Designing a nanobody against a beta family protein from Gammaproteobacteria

The target is a beta family protein from Gammaproteobacteria, possibly just one domain of it: MSQHQYYPQLKWKPAEYESLMLLDQTTLSGFTPIITIPDIDWDYENECYKKSLSSYLSDFGINLAASWKANRPVLLDVKYLDKHGSSRHHPLDMCIQDARVNGKEIIPVVSPAYSQTIYMLFNAT

The starting nanobody, numbered sequentially like the target, is: DVQLQESGGGLVQAGGSLRLSCAASGSVLDFYSMGWWRQAPGKEREFVARIYDTGKINLADSVKGRFTISIDSAENTLALQMNRLKPEDTAVYYCFAIDSNLYWGQGTQVTVSS

Folding the sequences together gives this model.
């Protein structure tokens, strides 16, 4: 990592990630965001989550590409979504591959709570 | 171990139509999303269309109103219907699919003559 990079934390919400596209090139050269995707909202009236994982993560790669114009990777933390995953549809993998289809690279945030598969993907890059 | 095979490319006159198909070795209903990218010689690759497992569709602005993406579950294929083709649609078209991995097809050439 660059010695003079700043790593601001952002939530993956339109008001926050859309602000990235307003930044000029001088500002973009100076930081790499750590993006955290919040958990899916709980519907207390119906006692269920408001969206499926697939619906919640749709457009992630398109919105990242539209918002993050630098060629550097972003750091991504999906720890709040792990409980919604399955063996075929793991949240971190879905985001990484959706970003790659849109020409963007992700460095996953490593946590002791992440699965061995997520840990191996981080260390392979 | 998923394999993707494109078909339906070829030469067509401007204003014509083509239908691309992408066959998958696994069920097309099991992917998070499937779609198409294209690359013309000497140009950067360009997103064309994507369909999610929820049925949500994304289309590039350059193809809206002319291209339609769909899943044919009976044939187990992803399809791209391309109408009112223009010379600038000339490219190699690549199918992709996403689950925990990203898979690409080999590409099929589409050439639109003026």
């Amino acid at each position: 990592m660059s010695q003079h990079q700043y790593y601001p934390q952002l939530k993956w919400k339109p008001a926050e990630y859309e602000s990235l596209m307003l930044l000029d090139q001088t500002t973009l050269s100076g930081f790499t965001p750590i993006i955290t995707i919040p958990d899916i909202d709980w519907d207390y009236e119906n006692e269920c989550y408001k969206k499926s994982l697939s619906s919640y993560l749709s457009d992630f790669g398109i919105n990242l590409a539209a918002s993050w114009k630098a060629n550097r990777p972003v750091l991504l933390d999906v720890k709040y979504l792990d409980k919604h995953g399955s063996s075929r549809h793991h949240p971190l993998d879905m985001c990484i591959q959706d970003a790659r289809v849109n020409g963007k690279e992700i460095i996953p945030v490593v946590s002791p709570a992440y699965s061995q598969t997520i840990y191996m993907l981080f260390n392979a890059t | 171990d998923v394999q993707l095979q494109e078909s339906g490319g070829g030469l067509v006159q401007a204003g014509g139509s083509l239908r691309l198909s992408c066959a998958a070795s696994g069920s097309v209903l099991d992917f998070y999303s499937m779609g198409w990218w294209r690359q013309a010689p000497g140009k950067e690759r360009e997103f064309v269309a994507r369909i999610y497992d929820t049925g949500k569709i994304n289309l590039a602005d350059s193809v809206k109103g002319r291209f339609t993406i769909s899943i044919d579950s009976a044939e187990n294929t992803l399809a791209l219907q391309m109408n009112r083709l223009k010379p600038e649609d000339t490219a190699v078209y690549y199918c992709f699919a996403i689950d925990s991995n990203l898979y690409w097809g080999q590409g099929t050439q589409v050439t639109v003559s003026s």

All structures and binding effects here are computed predictions, and none comes from a laboratory measurement.

What does L102I do to binding? It is predicted to impair it. The binder's L102, in CDR3, rests against Q97 and V101 on a target helix, and with isoleucine the model cannot place the binder reliably. The two side chains are equally large and similarly greasy, so the likely trouble is shape, since isoleucine branches closer to the backbone.

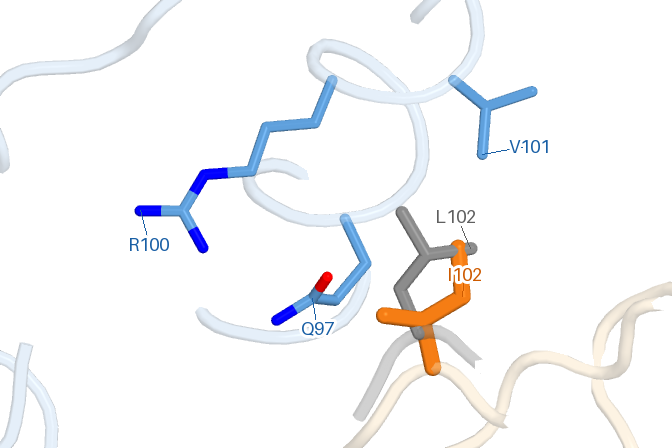
L102I beside target Q97, R100 and V101, with the old side chain gray, the new one orange and target residues blue. These views use one predicted model apiece and draw its polar contacts as dashes; some don't hold up in repeat predictions, and the text doesn't count them.

Does N101L weaken or strengthen the association with the target? It strengthens it in the prediction, and this variant becomes the parent sequence, the best design so far and the base for the next edit. Both asparagine and leucine at this CDR3 position only graze the target's Q97. Elsewhere, the binder's D30 loses a backbone hydrogen bond to target R88, and its D99 loses both packing and a salt bridge with that arginine. The contacts do not explain the gain.

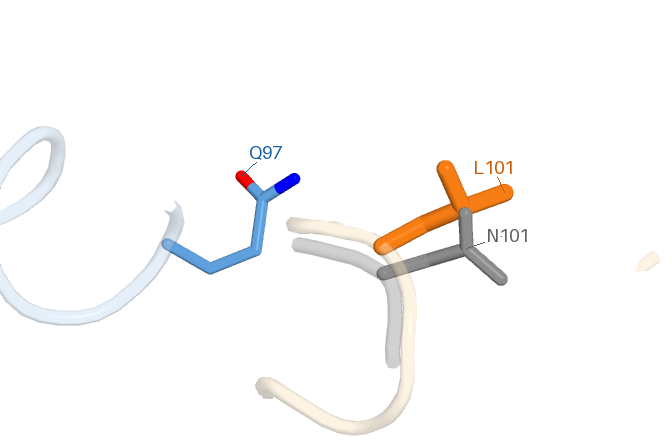
N101L near the target's Q97.

Is the binder weaker or stronger with L102M? Much weaker, as modelled. In the parent sequence, leucine lies against the target's Q97, R100 and V101, while the methionine variant has no dependable docking position. Methionine is hydrophobic too, but longer and more flexible, so this step again suggests that greasiness alone is not enough.

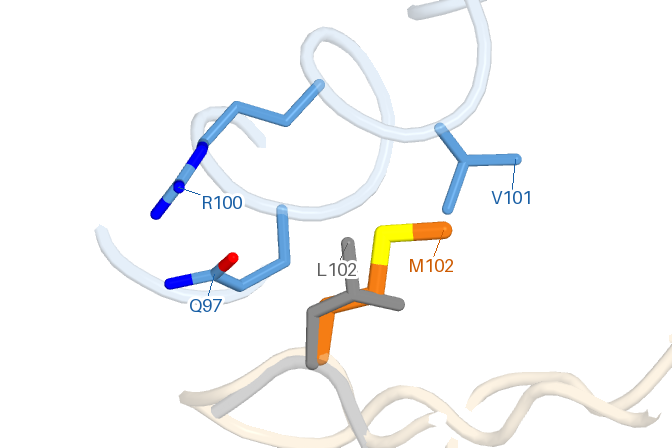
L102M laid onto the earlier design's pose, beside target Q97, R100 and V101.

How does binding respond to D53N? Predicted binding is badly impaired. The binder's D53, in CDR2, hydrogen bonds to S54 on a target helix, and the asparagine variant yields no trustworthy complex. Asparagine has nearly the same shape and can still form hydrogen bonds, which hints that the charged carboxylate, a strong acceptor for a serine hydroxyl, is what matters.

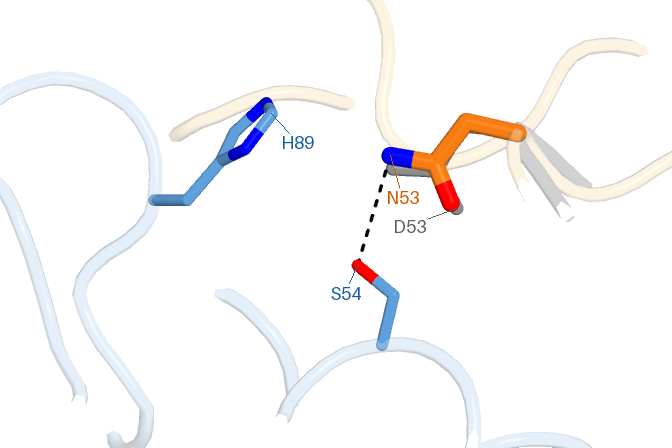
D53N with the target's S54 and H89.

Does L102K loosen or tighten the association? It is expected to loosen it greatly. Leucine's packing on the target's Q97, R100 and V101 gives way to an uncertain binding mode. Lysine is a flexible chain with a positive tip, probably a poor substitute for a compact nonpolar group next to a valine and an arginine.

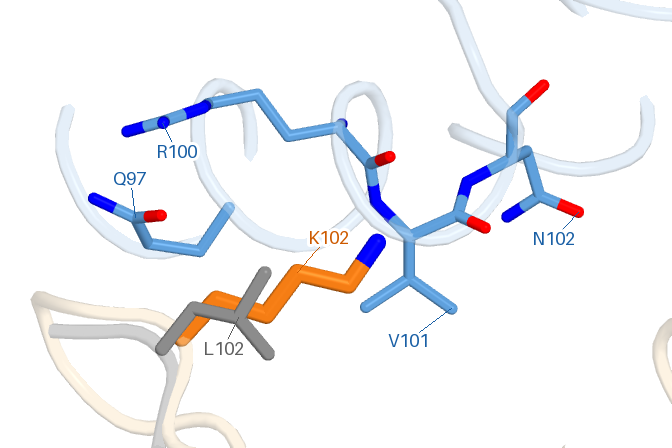
L102K laid onto the earlier design's pose, beside target Q97, R100, V101 and N102.

Weaker or stronger with F96V? The prediction is far weaker. The binder's F96, at the base of CDR3, sets its ring against the target's V101, and with valine the model finds no convincing fit. Valine is still nonpolar but much shorter, so it may be unable to reach and cover that part of the helix.

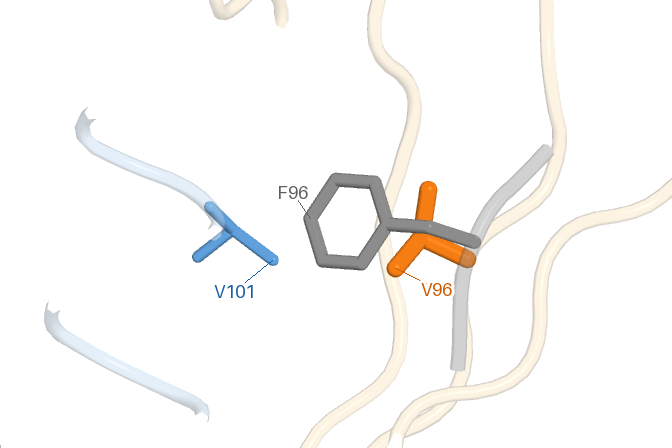
F96V next to the target's V101.

What is the effect of L101I? Computed binding is worse than for the parent sequence. Isoleucine, like leucine, only brushes the target's Q97. The binder regains the D99 salt bridge and an S100 backbone hydrogen bond, both with target R88, but its I98 comes away from target V101. With so little direct contact, position 101 may act through the shape of CDR3, though the contacts leave the cause open.

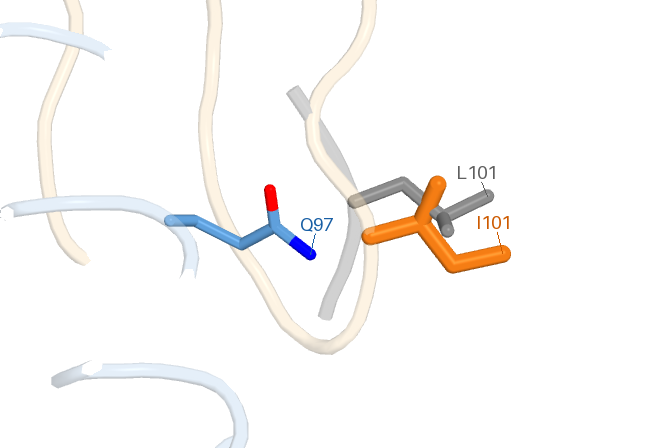
L101I near the target's Q97.

Does Y32M weaken or strengthen the association? It weakens it sharply in the model. The binder's Y32, in CDR1, packs against the target's S54 and M94 and hydrogen bonds to the backbone of target L57 and S58. Methionine has neither the flat ring nor the hydroxyl, which plausibly explains why this variant cannot be docked with confidence.

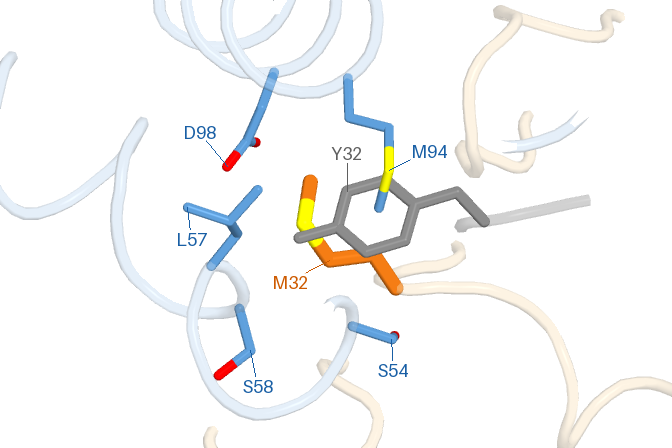
Y32M among target S54, L57, S58, M94 and D98.

Is the binder weaker or stronger with Y32L? It is predicted to be far weaker, again without a reliable complex. Leucine could in principle offer a nonpolar surface to the target's M94, but it is shorter than tyrosine and its side chain cannot hydrogen bond to the target backbone. The site seems to need more than hydrophobic bulk.

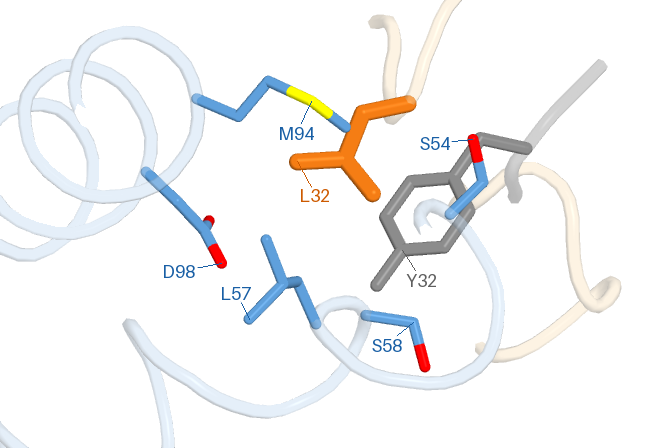
Y32L among target S54, L57, S58, M94 and D98.

What happens to binding with D53L? Modelled binding falls steeply, and the binder's placement becomes uncertain. Leucine is roughly aspartate's shape but has no polar atoms in its side chain, so it cannot keep the hydrogen bond to the target's S54. As with asparagine, matching the outline of aspartate appears insufficient.

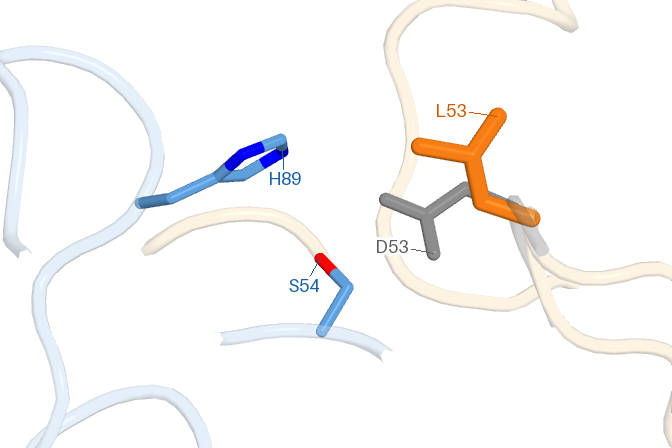
D53L with the target's S54 and H89.

Does F96Y loosen or tighten the association? It is predicted to tighten it greatly, and the edit joins N101L in the parent sequence. Tyrosine packs on the target's V101 just as phenylalanine does. Meanwhile, the binder's R50 loses its salt bridge to target D98, and its N58 loses a hydrogen bond to target D59. Together with the valine result, this suggests that the position wants an aromatic ring, but no new contact accounts for the hydroxyl's benefit.

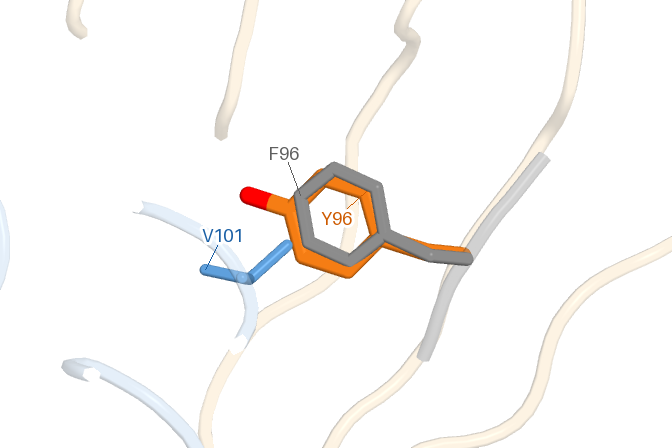
F96Y next to the target's V101.

Weaker or stronger with Y32H? Much weaker, by the computation, with no well-defined binding mode. Histidine offers a ring and hydrogen-bonding atoms, but it is smaller and more polar than tyrosine. It probably cannot both cover the target's S54 and M94 and reach the backbone of L57 and S58, a combination that methionine and leucine also cannot supply.

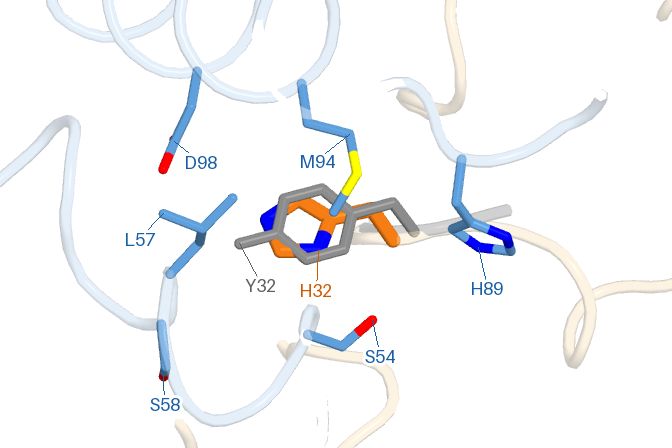
Y32H among target S54, L57, S58, H89, M94 and D98.

How does L102Q affect binding? The model predicts a large loss and cannot settle on a complex. Glutamine puts a polar amide where leucine meets the target's Q97, R100 and V101. It carries no charge, so the loss seen with lysine is unlikely to be a matter of charge alone.

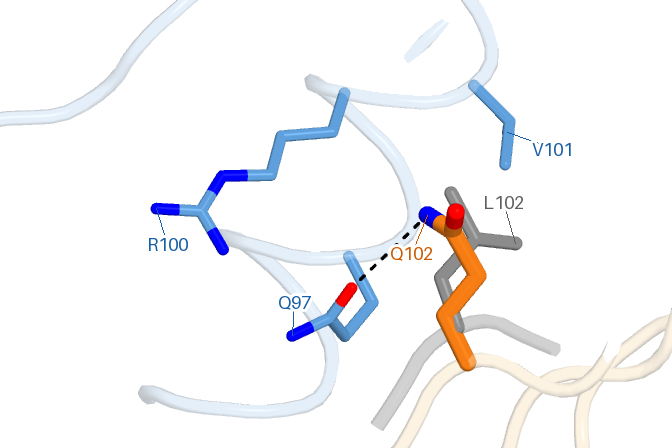
L102Q beside target Q97, R100 and V101.

Does F31K weaken or strengthen the association? It is expected to weaken it severely. The binder's F31, in CDR1, makes only glancing contact with H89 in a target loop, yet the lysine variant has no credible docked structure. That small contact hardly explains the loss. The ring may support CDR1 itself, or a positive charge may be unwelcome near the target's R88.

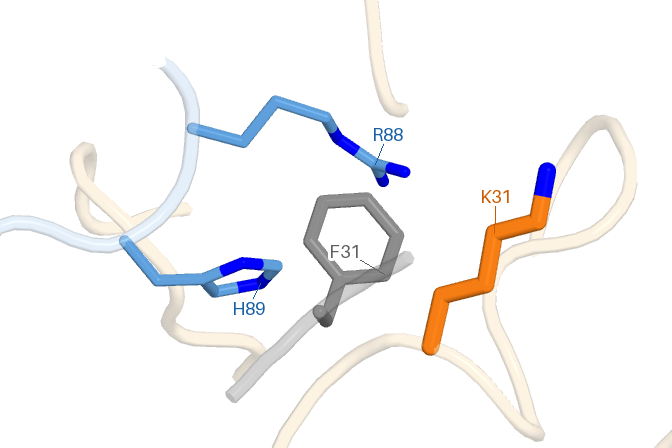
F31K near the target's R88 and H89.

Is the binder weaker or stronger with L102R? Far weaker in the prediction, and its position on the target is again unresolved. Arginine brings a long, positive side chain to the patch formed by target Q97, R100 and V101. Since nonpolar, polar and charged replacements all lose, the simplest reading is that this patch selects for leucine's particular shape and nonpolar surface.

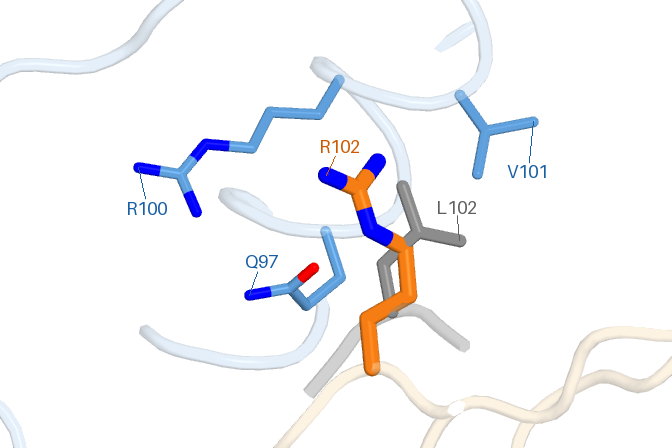
L102R beside target Q97, R100 and V101.

What does Y52F do to binding? Predicted binding is about unchanged, and the parent sequence keeps its tyrosine. In CDR2, the binder's Y52 packs on the target's S58 and hydrogen bonds to the backbone of D59, both in a loop. Phenylalanine keeps only the packing. The binder's R50 gains a hydrogen bond to the S58 backbone and a salt bridge with D59, its Y32 gains packing on target H89, and its T54 leaves target S55. These shifts may offset the missing hydroxyl.

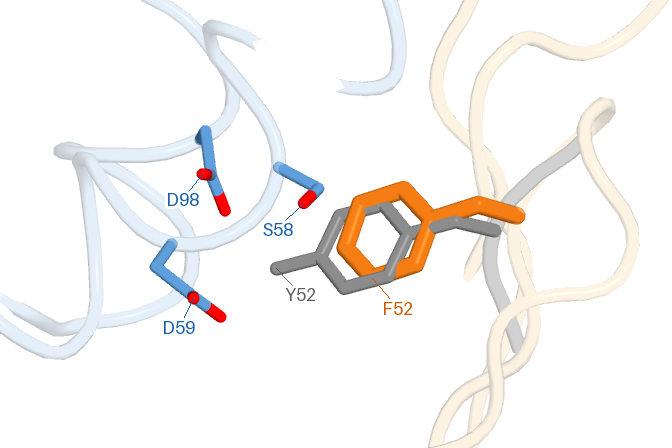
Y52F with the target's S58, D59 and D98.

Does D53K loosen or tighten the association? It loosens it drastically, as computed, leaving no reliable pose. Lysine reverses the charge and lengthens the side chain that hydrogen bonds to the target's S54. Taken with asparagine and leucine, it points to a need for a short, negatively charged acceptor here.

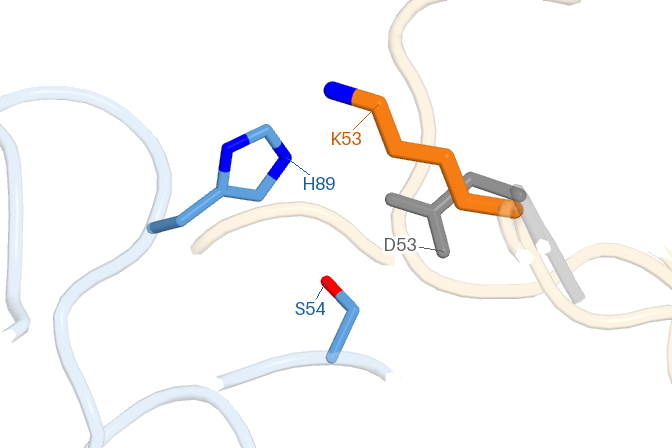
D53K with the target's S54 and H89.

Weaker or stronger with I98K? The binder is predicted to be much weaker. Its I98, in CDR3, packs on the target's Q97 and V101, and the model cannot confidently seat the lysine variant. Although the target's acidic D93 and D98 are nearby, the cost of putting a charge into a nonpolar packing position probably outweighs any attraction.

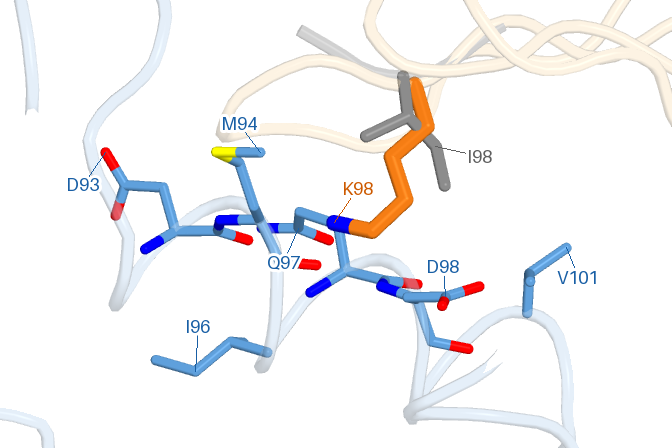
I98K laid onto the earlier design's pose, among target D93, M94, I96, Q97, D98 and V101.

How does binding respond to D99Y? It improves in the prediction, and the edit is carried into the parent sequence. The binder's D99, in CDR3, by now has only slight contact with target R88, whereas tyrosine packs against both R88 and H89. A broad ring suits the flat faces of arginine and histidine, which may explain the gain. The binder's Y52 and N58 also gain hydrogen bonds to target D98 and D59, respectively, while its I98 leaves target V101 and its S100 loses a backbone hydrogen bond to target Q97.

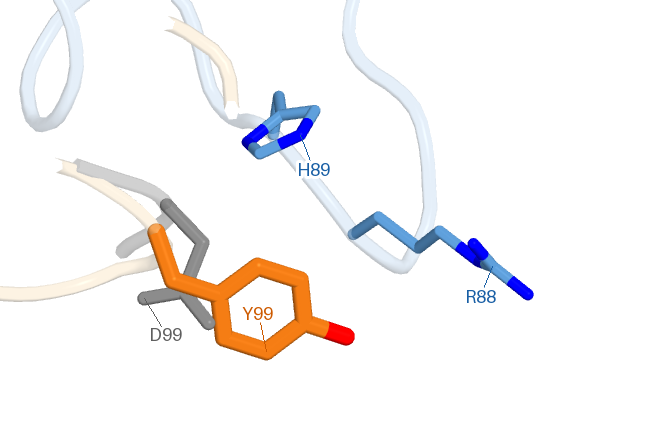
D99Y with the target's R88 and H89.

The best design overall is N101L+F96Y+D99Y. It has a confidently modelled interface and is predicted to bind far better than the starting nanobody.

Its sequence is: DVQLQESGGGLVQAGGSLRLSCAASGSVLDFYSMGWWRQAPGKEREFVARIYDTGKINLADSVKGRFTISIDSAENTLALQMNRLKPEDTAVYYCYAIYSLLYWGQGTQVTVSS

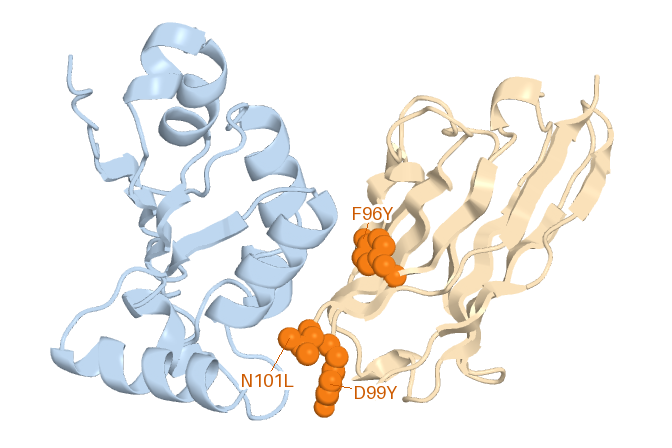
The final complex, with the target pale blue, the binder pale orange and the side chains that differ from the start as orange spheres.

So what does this target want? On the helix carrying its Q97, R100 and V101, the predictions favor well-fitted nonpolar and aromatic side chains from the binder: leucine at 102, isoleucine over lysine at 98, and a ring at 96, preferably tyrosine. The framework residues W37 and W104 also pack on target V101, though neither is tested here. Around the target's S54, the predictions favor tyrosine at binder position 32, for both packing and backbone hydrogen bonds, and aspartate at 53.

At the target's R88 and H89 loop, tyrosine at binder position 99 is favored over aspartate. Binder position 52 accepts either tyrosine or phenylalanine against target S58. Leucine at 101 and phenylalanine at 31 come out ahead of the alternatives tried, despite having little contact with the target.

The predictions argue against lysine at binder positions 31, 53, 98 and 102, against shrinking the rings at 32 and 96, and against assuming that swaps as mild as L102I or D53N are harmless. They also give no reason to chase salt bridges for their own sake, since N101L and F96Y each give one up and still improve predicted binding.